Stepwise mutation of a minibinder against a gamma-glutamylcyclotransferase family protein

Target, from Verrucomicrobiota: MLIFVYGTLKRDGSNHHWMQGQKFVAEASTEPHYRLYELEGYPGMVSTSDGLSIQGEVWEVDAAGLHRLDLLEDTASGEYVRERLPMQPPFDTQHVEGYRYLLPIDGKKDLGDNWLIDRPF

Starting binder, 69 residues: MSEEERAAIARFLERLLEVALAKAPPSQRPRIRRKAERIIEEAREVDAELFPYAFQFLLNALRGGGIGN

In silico complex, binder last:
């Protein structure tokens, strides 16, 4: 399955080890429907009408890898949902999923379209 | 890995979790506890290959690092 990652799971990110054994495909961006918010050392991607194309990476992830990512993202409790994402070319014709943040973002810092890996964490 | 070994690793990680929770911001403690307990339980009951991931999750939480995407 193709998974889009935009935060701590990216190469050199603090949680990148969760991607161990998975295959990097390419750098990619979403259609302009989202913004990133700071969540205390990790980002949340939120759907919004004044959205941007989120910069990130597409990875090919197997079933075991996907199960691990869903544990990290806590999809069972409703913090994130894994869903299909509309992508810019060349991924615009492929089924790509990613993690959309579902909890309130009141008072969180708007990061725009890109989360910087060189953060202290 | 034997059940005894898995139980011992899980108990160690549960102690590490309590240390991580004590140092975490109060607002993050329920989230850290919920995620860690779920990963540890899955490692113990389903797939012992998750133990390194549970350990790294807790080290990240101790450093004040990201516990999510």
């Amino acid at each position: 399955m193709l998974i889009f990652v935009y935060g701590t799971l990216k190469r050199d990110g603090s949680n990148h080890h969760w991607m161990q054994g998975q295959k990097f495909v390419a750098e990619a961006s979403t259609e302009p429907h989202y913004r990133l918010y700071e969540l205390e050392g990790y980002p949340g991607m939120v759907s919004t009408s004044d959205g941007l194309s989120i910069q990130g990476e597409v990875w090919e992830v197997d079933a075991a890898g996907l199960h691990r990512l869903d544990l990290l993202e806590d999809t069972a409790s409703g913090e994130y949902v894994r869903e299909r994402l509309p992508m810019q070319p060349p991924f615009d014709t492929q089924h790509v999923e990613g993690y959309r943040y579902l909890l309130p973002i009141d008072g969180k810092k708007d990061l725009g379209d890109n989360w910087l890996i060189d953060r202290p964490f | 890995m034997s059940e005894e070994e898995r139980a011992a690793i899980a108990r160690f990680l549960e102690r590490l979790l309590e240390v991580a929770l004590a140092k975490a911001p109060p607002s993050q403690r329920p989230r850290i506890r919920r995620k860690a307990e779920r990963i540890i339980e899955e490692a113990r009951e389903v797939d012992a290959e998750l133990f390194p991931y549970a350990f790294q999750f807790l080290l990240n939480a101790l450093r004040g690092g990201g516990i999510g995407n």

All structures and binding effects here are computed, and none is measured. The binder's second helix runs along target Glu40, Glu79, Asp74, Leu71 and His67. Its third helix faces target His17, Trp18, Arg68 and Leu72, and its C-terminal loop reaches target Tyr6, Thr8, Asn15 and Tyr42. Each step mutates the parent sequence, meaning the best binder so far.

Step 1 changes Gly66 to Pro and Asn69 to Gln, and this form is predicted to outperform the parent. Proline keeps the backbone hydrogen bond to target Asn15 and adds packing against Thr8, Ser14 and Tyr42, perhaps also stiffening the binder's loop. The longer Gln69 trades packing on target Glu73 and Tyr80 for Val5, Gly7 and Leu9, and bonds to the backbone of Tyr6 and Gly7. Both mutations carry forward.

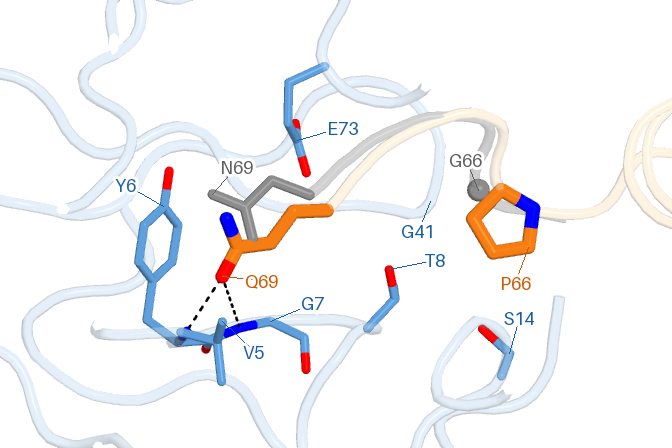
Asn69 to Gln and Gly66 to Pro, with old side chains gray, new ones orange, and target residues including Tyr6, Thr8 and Ser14 blue. Only one of the repeated predictions is pictured each time, with dashes for its possible hydrogen bonds; the text follows the consensus of the predictions, so the two can differ.

Step 2, Ile39 to Val with Gln69 to Phe, lowers predicted affinity, so the parent stays. Valine contacts target Leu72 instead of Trp18. Phenylalanine finds hydrophobic partners in target Leu9, Trp18 and Leu72, but its ring cannot replace glutamine's hydrogen bonds to the target backbone, a plausible cost.

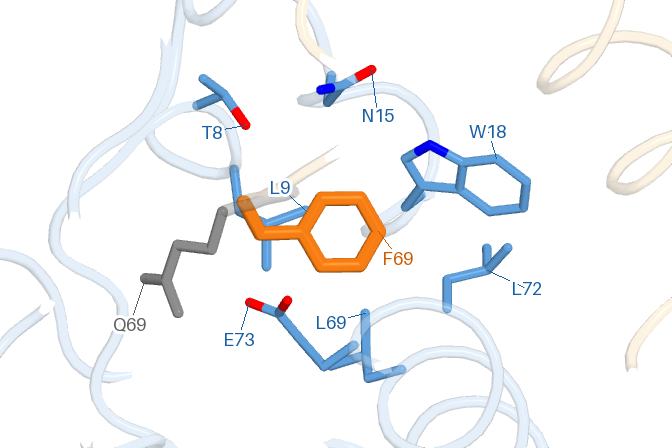
Gln69 to Phe among target Leu9, Trp18 and Leu72.

Given Lys35 to Phe and Phe57 to Ile in step 3, expected binding falls sharply, and both are dropped. No reliable pose emerges. In the parent, Lys35 pairs with target Glu79 and bonds to the Leu72 backbone, neither of which a phenyl ring can do.

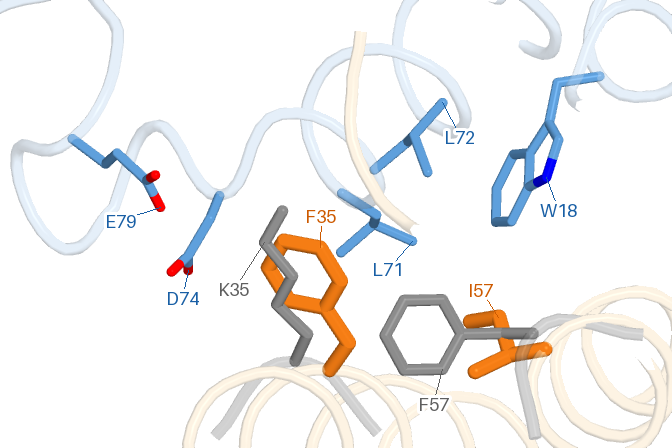
Lys35 to Phe and Phe57 to Ile, with target Trp18, Leu72 and Glu79.

For step 4, the prediction is that Arg31 to Gln, Lys35 to Ser and Asn60 to Glu greatly weaken binding. The binder's placement is again uncertain. Removing both positive partners of target Glu79 while adding negative charge probably suits this acidic site poorly. None is kept.

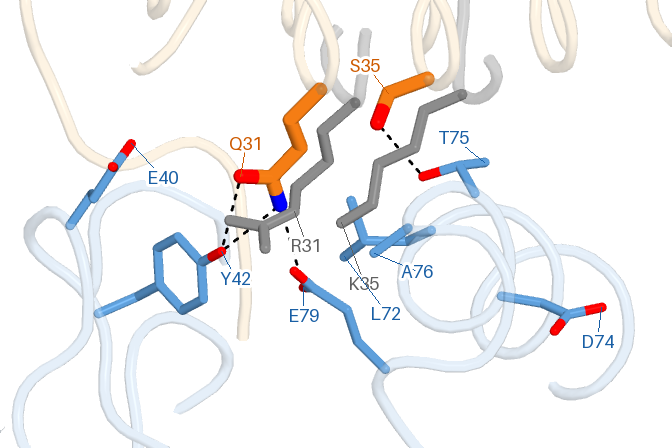
Arg31 to Gln and Lys35 to Ser, with target Tyr42, Asp74 and Glu79.

Step 5 changes Gln56 to Phe and Gln69 back to Asn, a form modelled to perform worse than the parent, which stands. Position 56 rests on target His17 either way. The shorter Asn69 loses the bonds to the backbone of target Tyr6 and Gly7, making it the likelier cause.

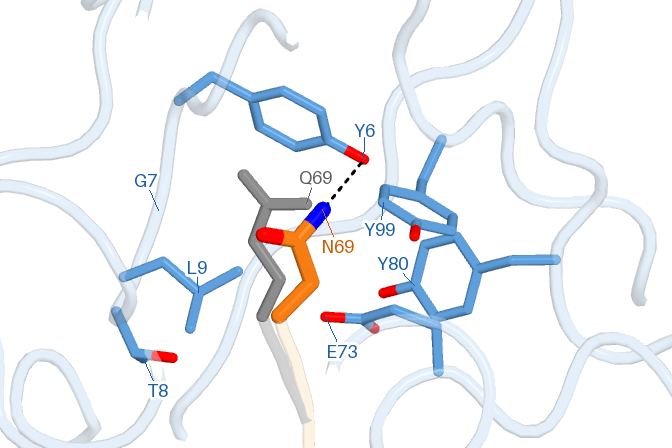
Gln69 to Asn near target Tyr6, Gly7 and Glu73.

Step 6, Tyr53 to Leu with Gln69 to Asn, also diminishes predicted affinity and is discarded. Leucine still packs but lacks tyrosine's hydrogen bond to target Arg68, and Asn69 repeats its losses. New salt bridges from binder Asp47 and Glu49 to that arginine apparently do not compensate.

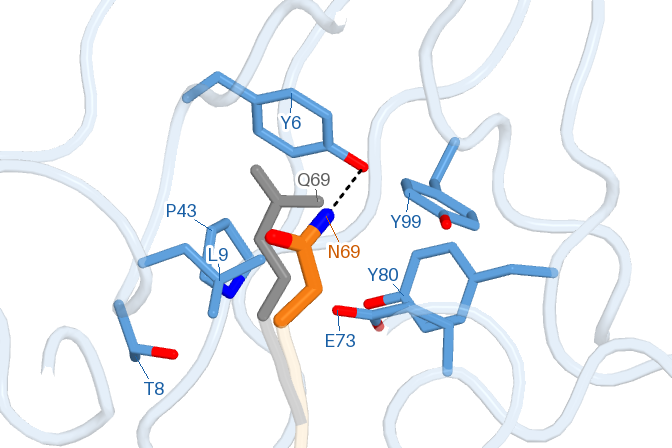
Gln69 to Asn near target Tyr6, Thr8 and Tyr80.

With Glu42 to Gln, Gln56 to Leu and Asn60 to Tyr in step 7, expected binding is about unchanged, and the parent remains. Gln42 still bonds to target His67, suggesting that this contact needs no charge, and Leu56 still meets target His17. Tyr60 adds a bond to the target Ser14 backbone and packing on Asn15, His17 and Phe121, possibly offset by contacts lost at binder Ile39 and Gln69.

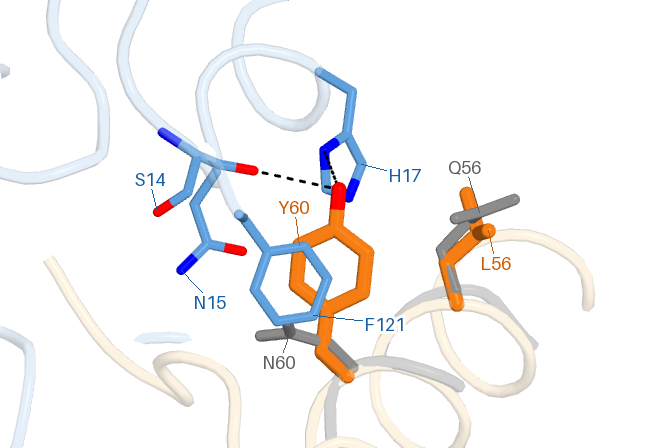
Asn60 to Tyr and Gln56 to Leu beside target Ser14, His17 and Phe121.

In step 8, Tyr53 to Trp and Asn60 to Ile are predicted to weaken binding greatly, and neither is kept. The bulkier Trp53 lies against target Trp18 and Arg68 without the hydrogen bond, which may matter. Ile60 gains contact with target His17 as binder Gln56 loses it.

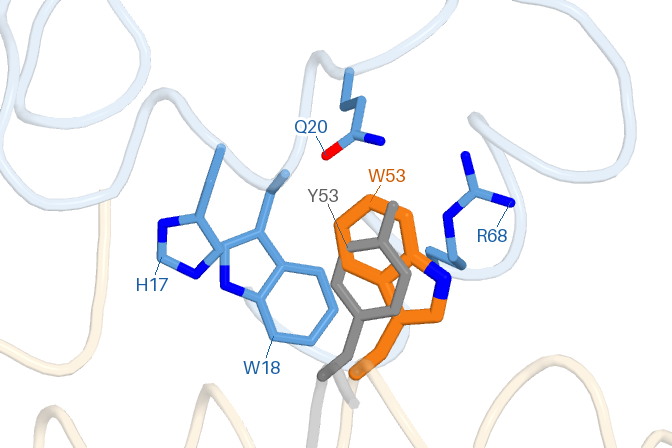
Tyr53 to Trp beside target Trp18 and Arg68.

Step 9 changes Arg31 to Lys and Gly68 to Asn, and this form is computed to be on a par with the parent, which stays. Lysine preserves the links to target Tyr42 and Glu79. Asn68 adds hydrogen bonds to target Tyr42, Leu72 and Glu73, but binder Ile67 and Glu42 lose packing, so gains and losses may cancel.

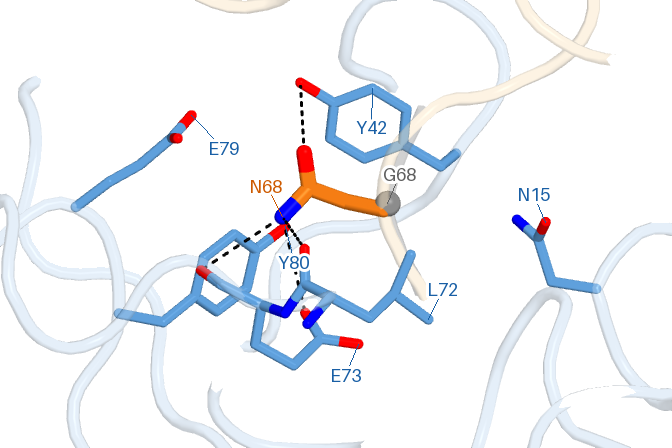
Gly68 to Asn among target Tyr42, Leu72 and Glu73.

Step 10, Arg38 to Gly with Phe57 to Ile, leaves predicted affinity far below the parent's and is set aside. Glycine gives up the salt bridge to target Asp74 and packing on Leu71 and Ala76, and may loosen the binder helix. The smaller Ile57 reaches target Trp18 but no longer Leu72.

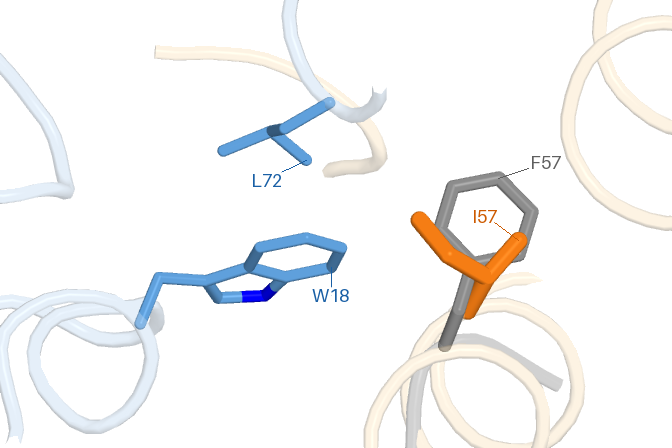
Phe57 to Ile with target Trp18 and Leu72.

Given Ile39 to Tyr and Glu42 to Thr in step 11, expected binding is much weaker, and the parent holds. Tyr39 gains packing on target Leu71 and a bond to the Arg68 backbone. Threonine, probably too short, loses the bond to target His67, though the bulky tyrosine could share the blame.

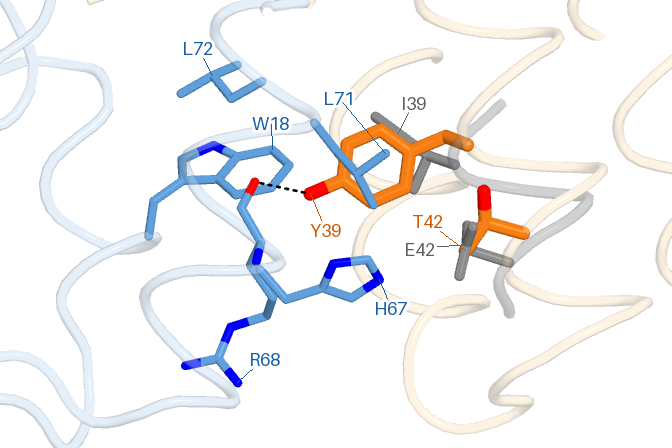
Ile39 to Tyr and Glu42 to Thr near target His67, Arg68 and Leu71.

For step 12, the prediction is that Glu42 to Asp and Phe57 to Met weaken binding severely, so the pair is dropped. Asp42 keeps the bond to target His67 but stops packing on Leu71. Met57 touches target Trp18 without Leu72, and binder Gln69 loses hold of target Gly7. The two mutations' effects cannot be separated.

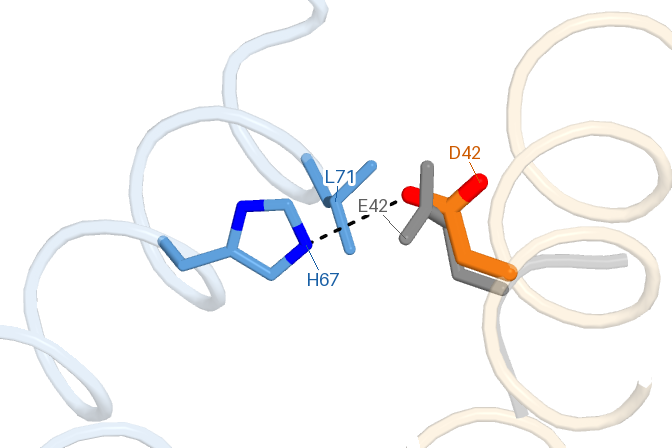
Glu42 to Asp beside target His67 and Leu71.

Step 13 changes Ser27 to Tyr and Arg38 to Lys, a form predicted to trail the parent, and it is not kept. Tyr27 leans on target Glu40. Lys38 retains the charge yet loses the salt bridge to target Asp74, suggesting that arginine's longer, forked side chain fits better.

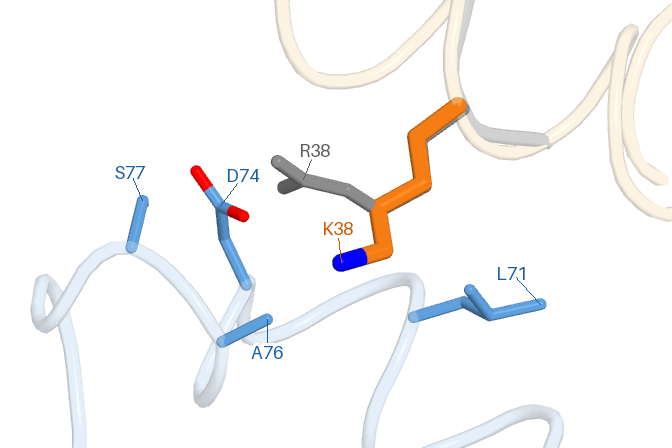
Arg38 to Lys near target Leu71, Asp74 and Ala76.

Step 14, Gln28 to Leu with Arg31 to Lys, improves predicted affinity and gives the new parent sequence. Leucine replaces a hydrogen bond to target Glu40 with packing. Lys31 holds target Tyr42 and Glu79 and adds a bond to Tyr101. The same lysine came with no net gain in step 9, which hints at leucine, but it had a different companion mutation and lacked that extra bond.

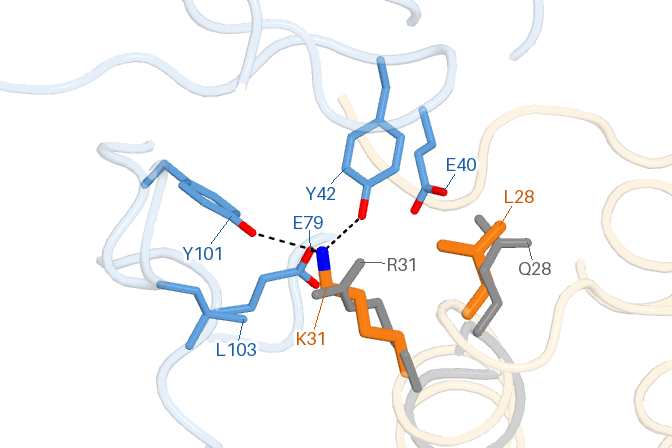
Arg31 to Lys and Gln28 to Leu with target Glu40, Glu79 and Tyr101.

With Phe57 to Tyr and Ile67 to Glu in step 15, expected binding drops steeply, and both are rejected. Tyr57 loses target Leu72, and binder Lys31 loses target Tyr101. Glu67 still lies on target Tyr42, but its charge may be unwelcome at an already acidic site.

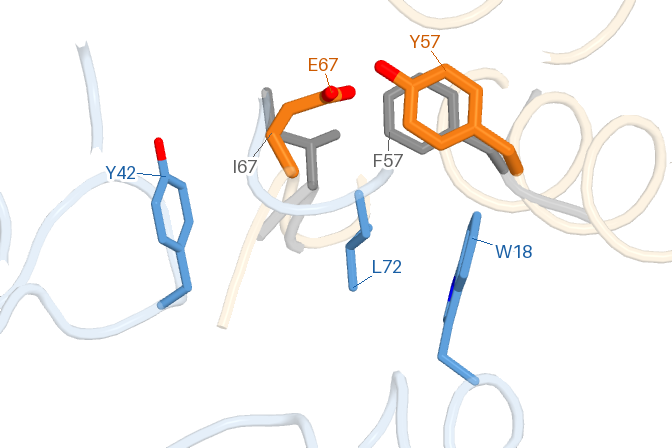
Ile67 to Glu and Phe57 to Tyr with target Trp18, Tyr42 and Leu72.

In step 16, Pro52 to Tyr, Phe57 to Met and Asn60 to His are predicted to strengthen binding, and all enter the parent sequence. Where Asn60 only grazed target Asn15, histidine bonds to it and packs against Ser14 and Phe121, a plausible source of the gain. Met57 spans target Trp18 and Leu72, unlike in step 12. Tyr52 makes little contact, though replacing proline might steady the helix.

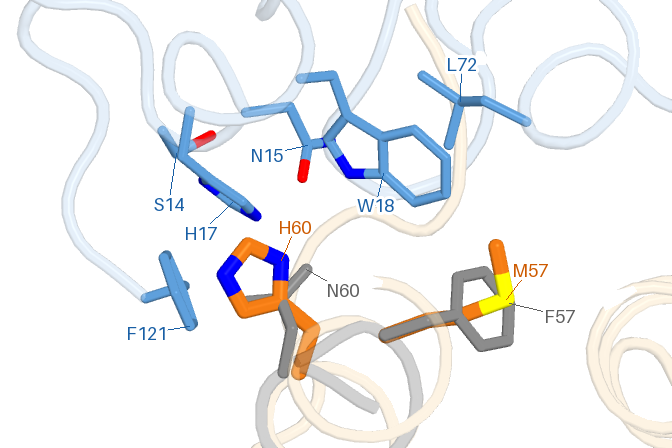
Phe57 to Met and Asn60 to His with target Asn15, Trp18, Leu72 and Phe121.

Step 17 changes Arg63 to Ala and Pro66 to Ser, and this form is modelled as far worse than the parent, which stays. Serine bonds to target Asn15 but forfeits proline's packing. Ala63 scarcely reaches target Phe121, and binder His60 loses it too, suggesting that these three positions work as a cluster.

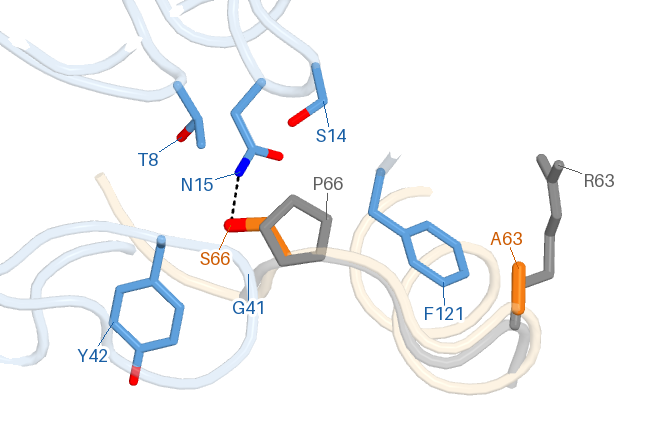
Pro66 to Ser and Arg63 to Ala near target Ser14, Asn15 and Phe121.

Step 18, Ser27 to Ala, Arg38 to Ile and Ile67 to Thr, greatly reduces predicted affinity and is discarded. Position 27 has little contact to lose. The likelier costs are Arg38's salt bridge to target Asp74 and Ile67's nonpolar contact with target Tyr42, both of which disappear.

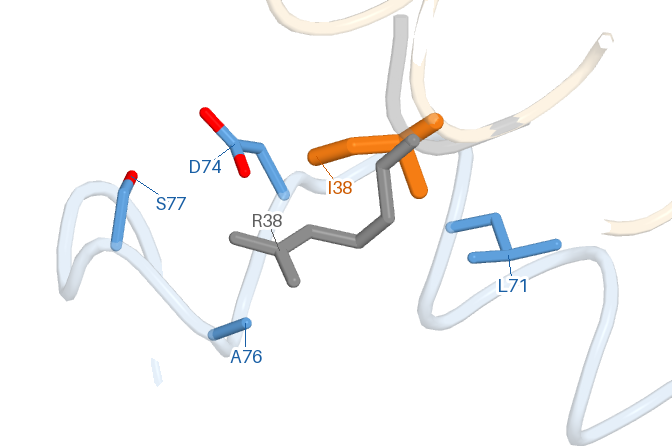
Arg38 to Ile near target Leu71 and Asp74.

Given Lys35 to Tyr and Pro66 to Tyr in step 19, expected binding is far weaker, and neither is kept. There is no dependable pose to explain it. Losing lysine's salt bridge to target Glu79 and crowding the space that proline fills are both possible causes.

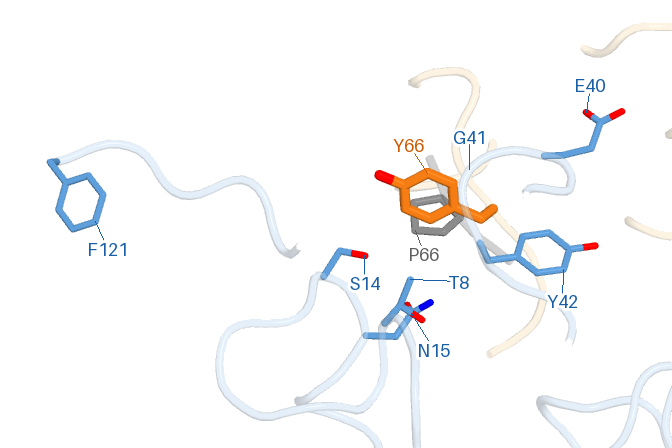
Pro66 to Tyr with target Thr8, Ser14, Tyr42 and Phe121.

The best design is the parent from step 16, predicted to bind far better than the start, with a confidently modelled interface. It carries Leu28, Lys31, Tyr52, Met57, His60, Pro66 and Gln69.

Final binder: MSEEERAAIARFLERLLEVALAKAPPSLRPKIRRKAERIIEEAREVDAELFYYAFQMLLHALRGGPIGQ

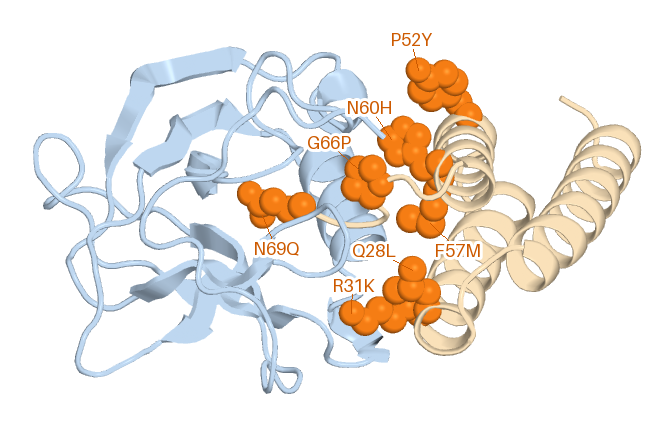
The final complex, with the target pale blue, the binder pale orange and side chains that differ from the start as orange spheres.

Because every step combines mutations, preferences at single positions are inferences. Along the binder's second helix, the predictions favor positive side chains facing the target's acids: Lys or Arg at 31 and Lys at 35 for Glu79, and Arg at 38, alongside the unvaried Arg34, for Asp74. They also favor Leu at 28 against target Glu40, and Glu or Gln at 42, long enough to reach target His67 and Leu71.

On the third helix, they favor Tyr at 53 bonding to target Arg68, a nonpolar Phe or Met at 57 spanning target Trp18 and Leu72, and His60 with Arg63 against target Phe121. In the binder's tail, they favor compact Pro66, hydrophobic Ile67 on target Tyr42, and Gln69, whose amide reaches the target backbone at Tyr6.

The changes to avoid, by these predictions, are removing the charge at binder position 35, replacing Arg38, Tyr53 or Pro66, shortening 42 or 69, and making 67 polar. Extra contacts in one place do not reliably help when established ones are lost elsewhere.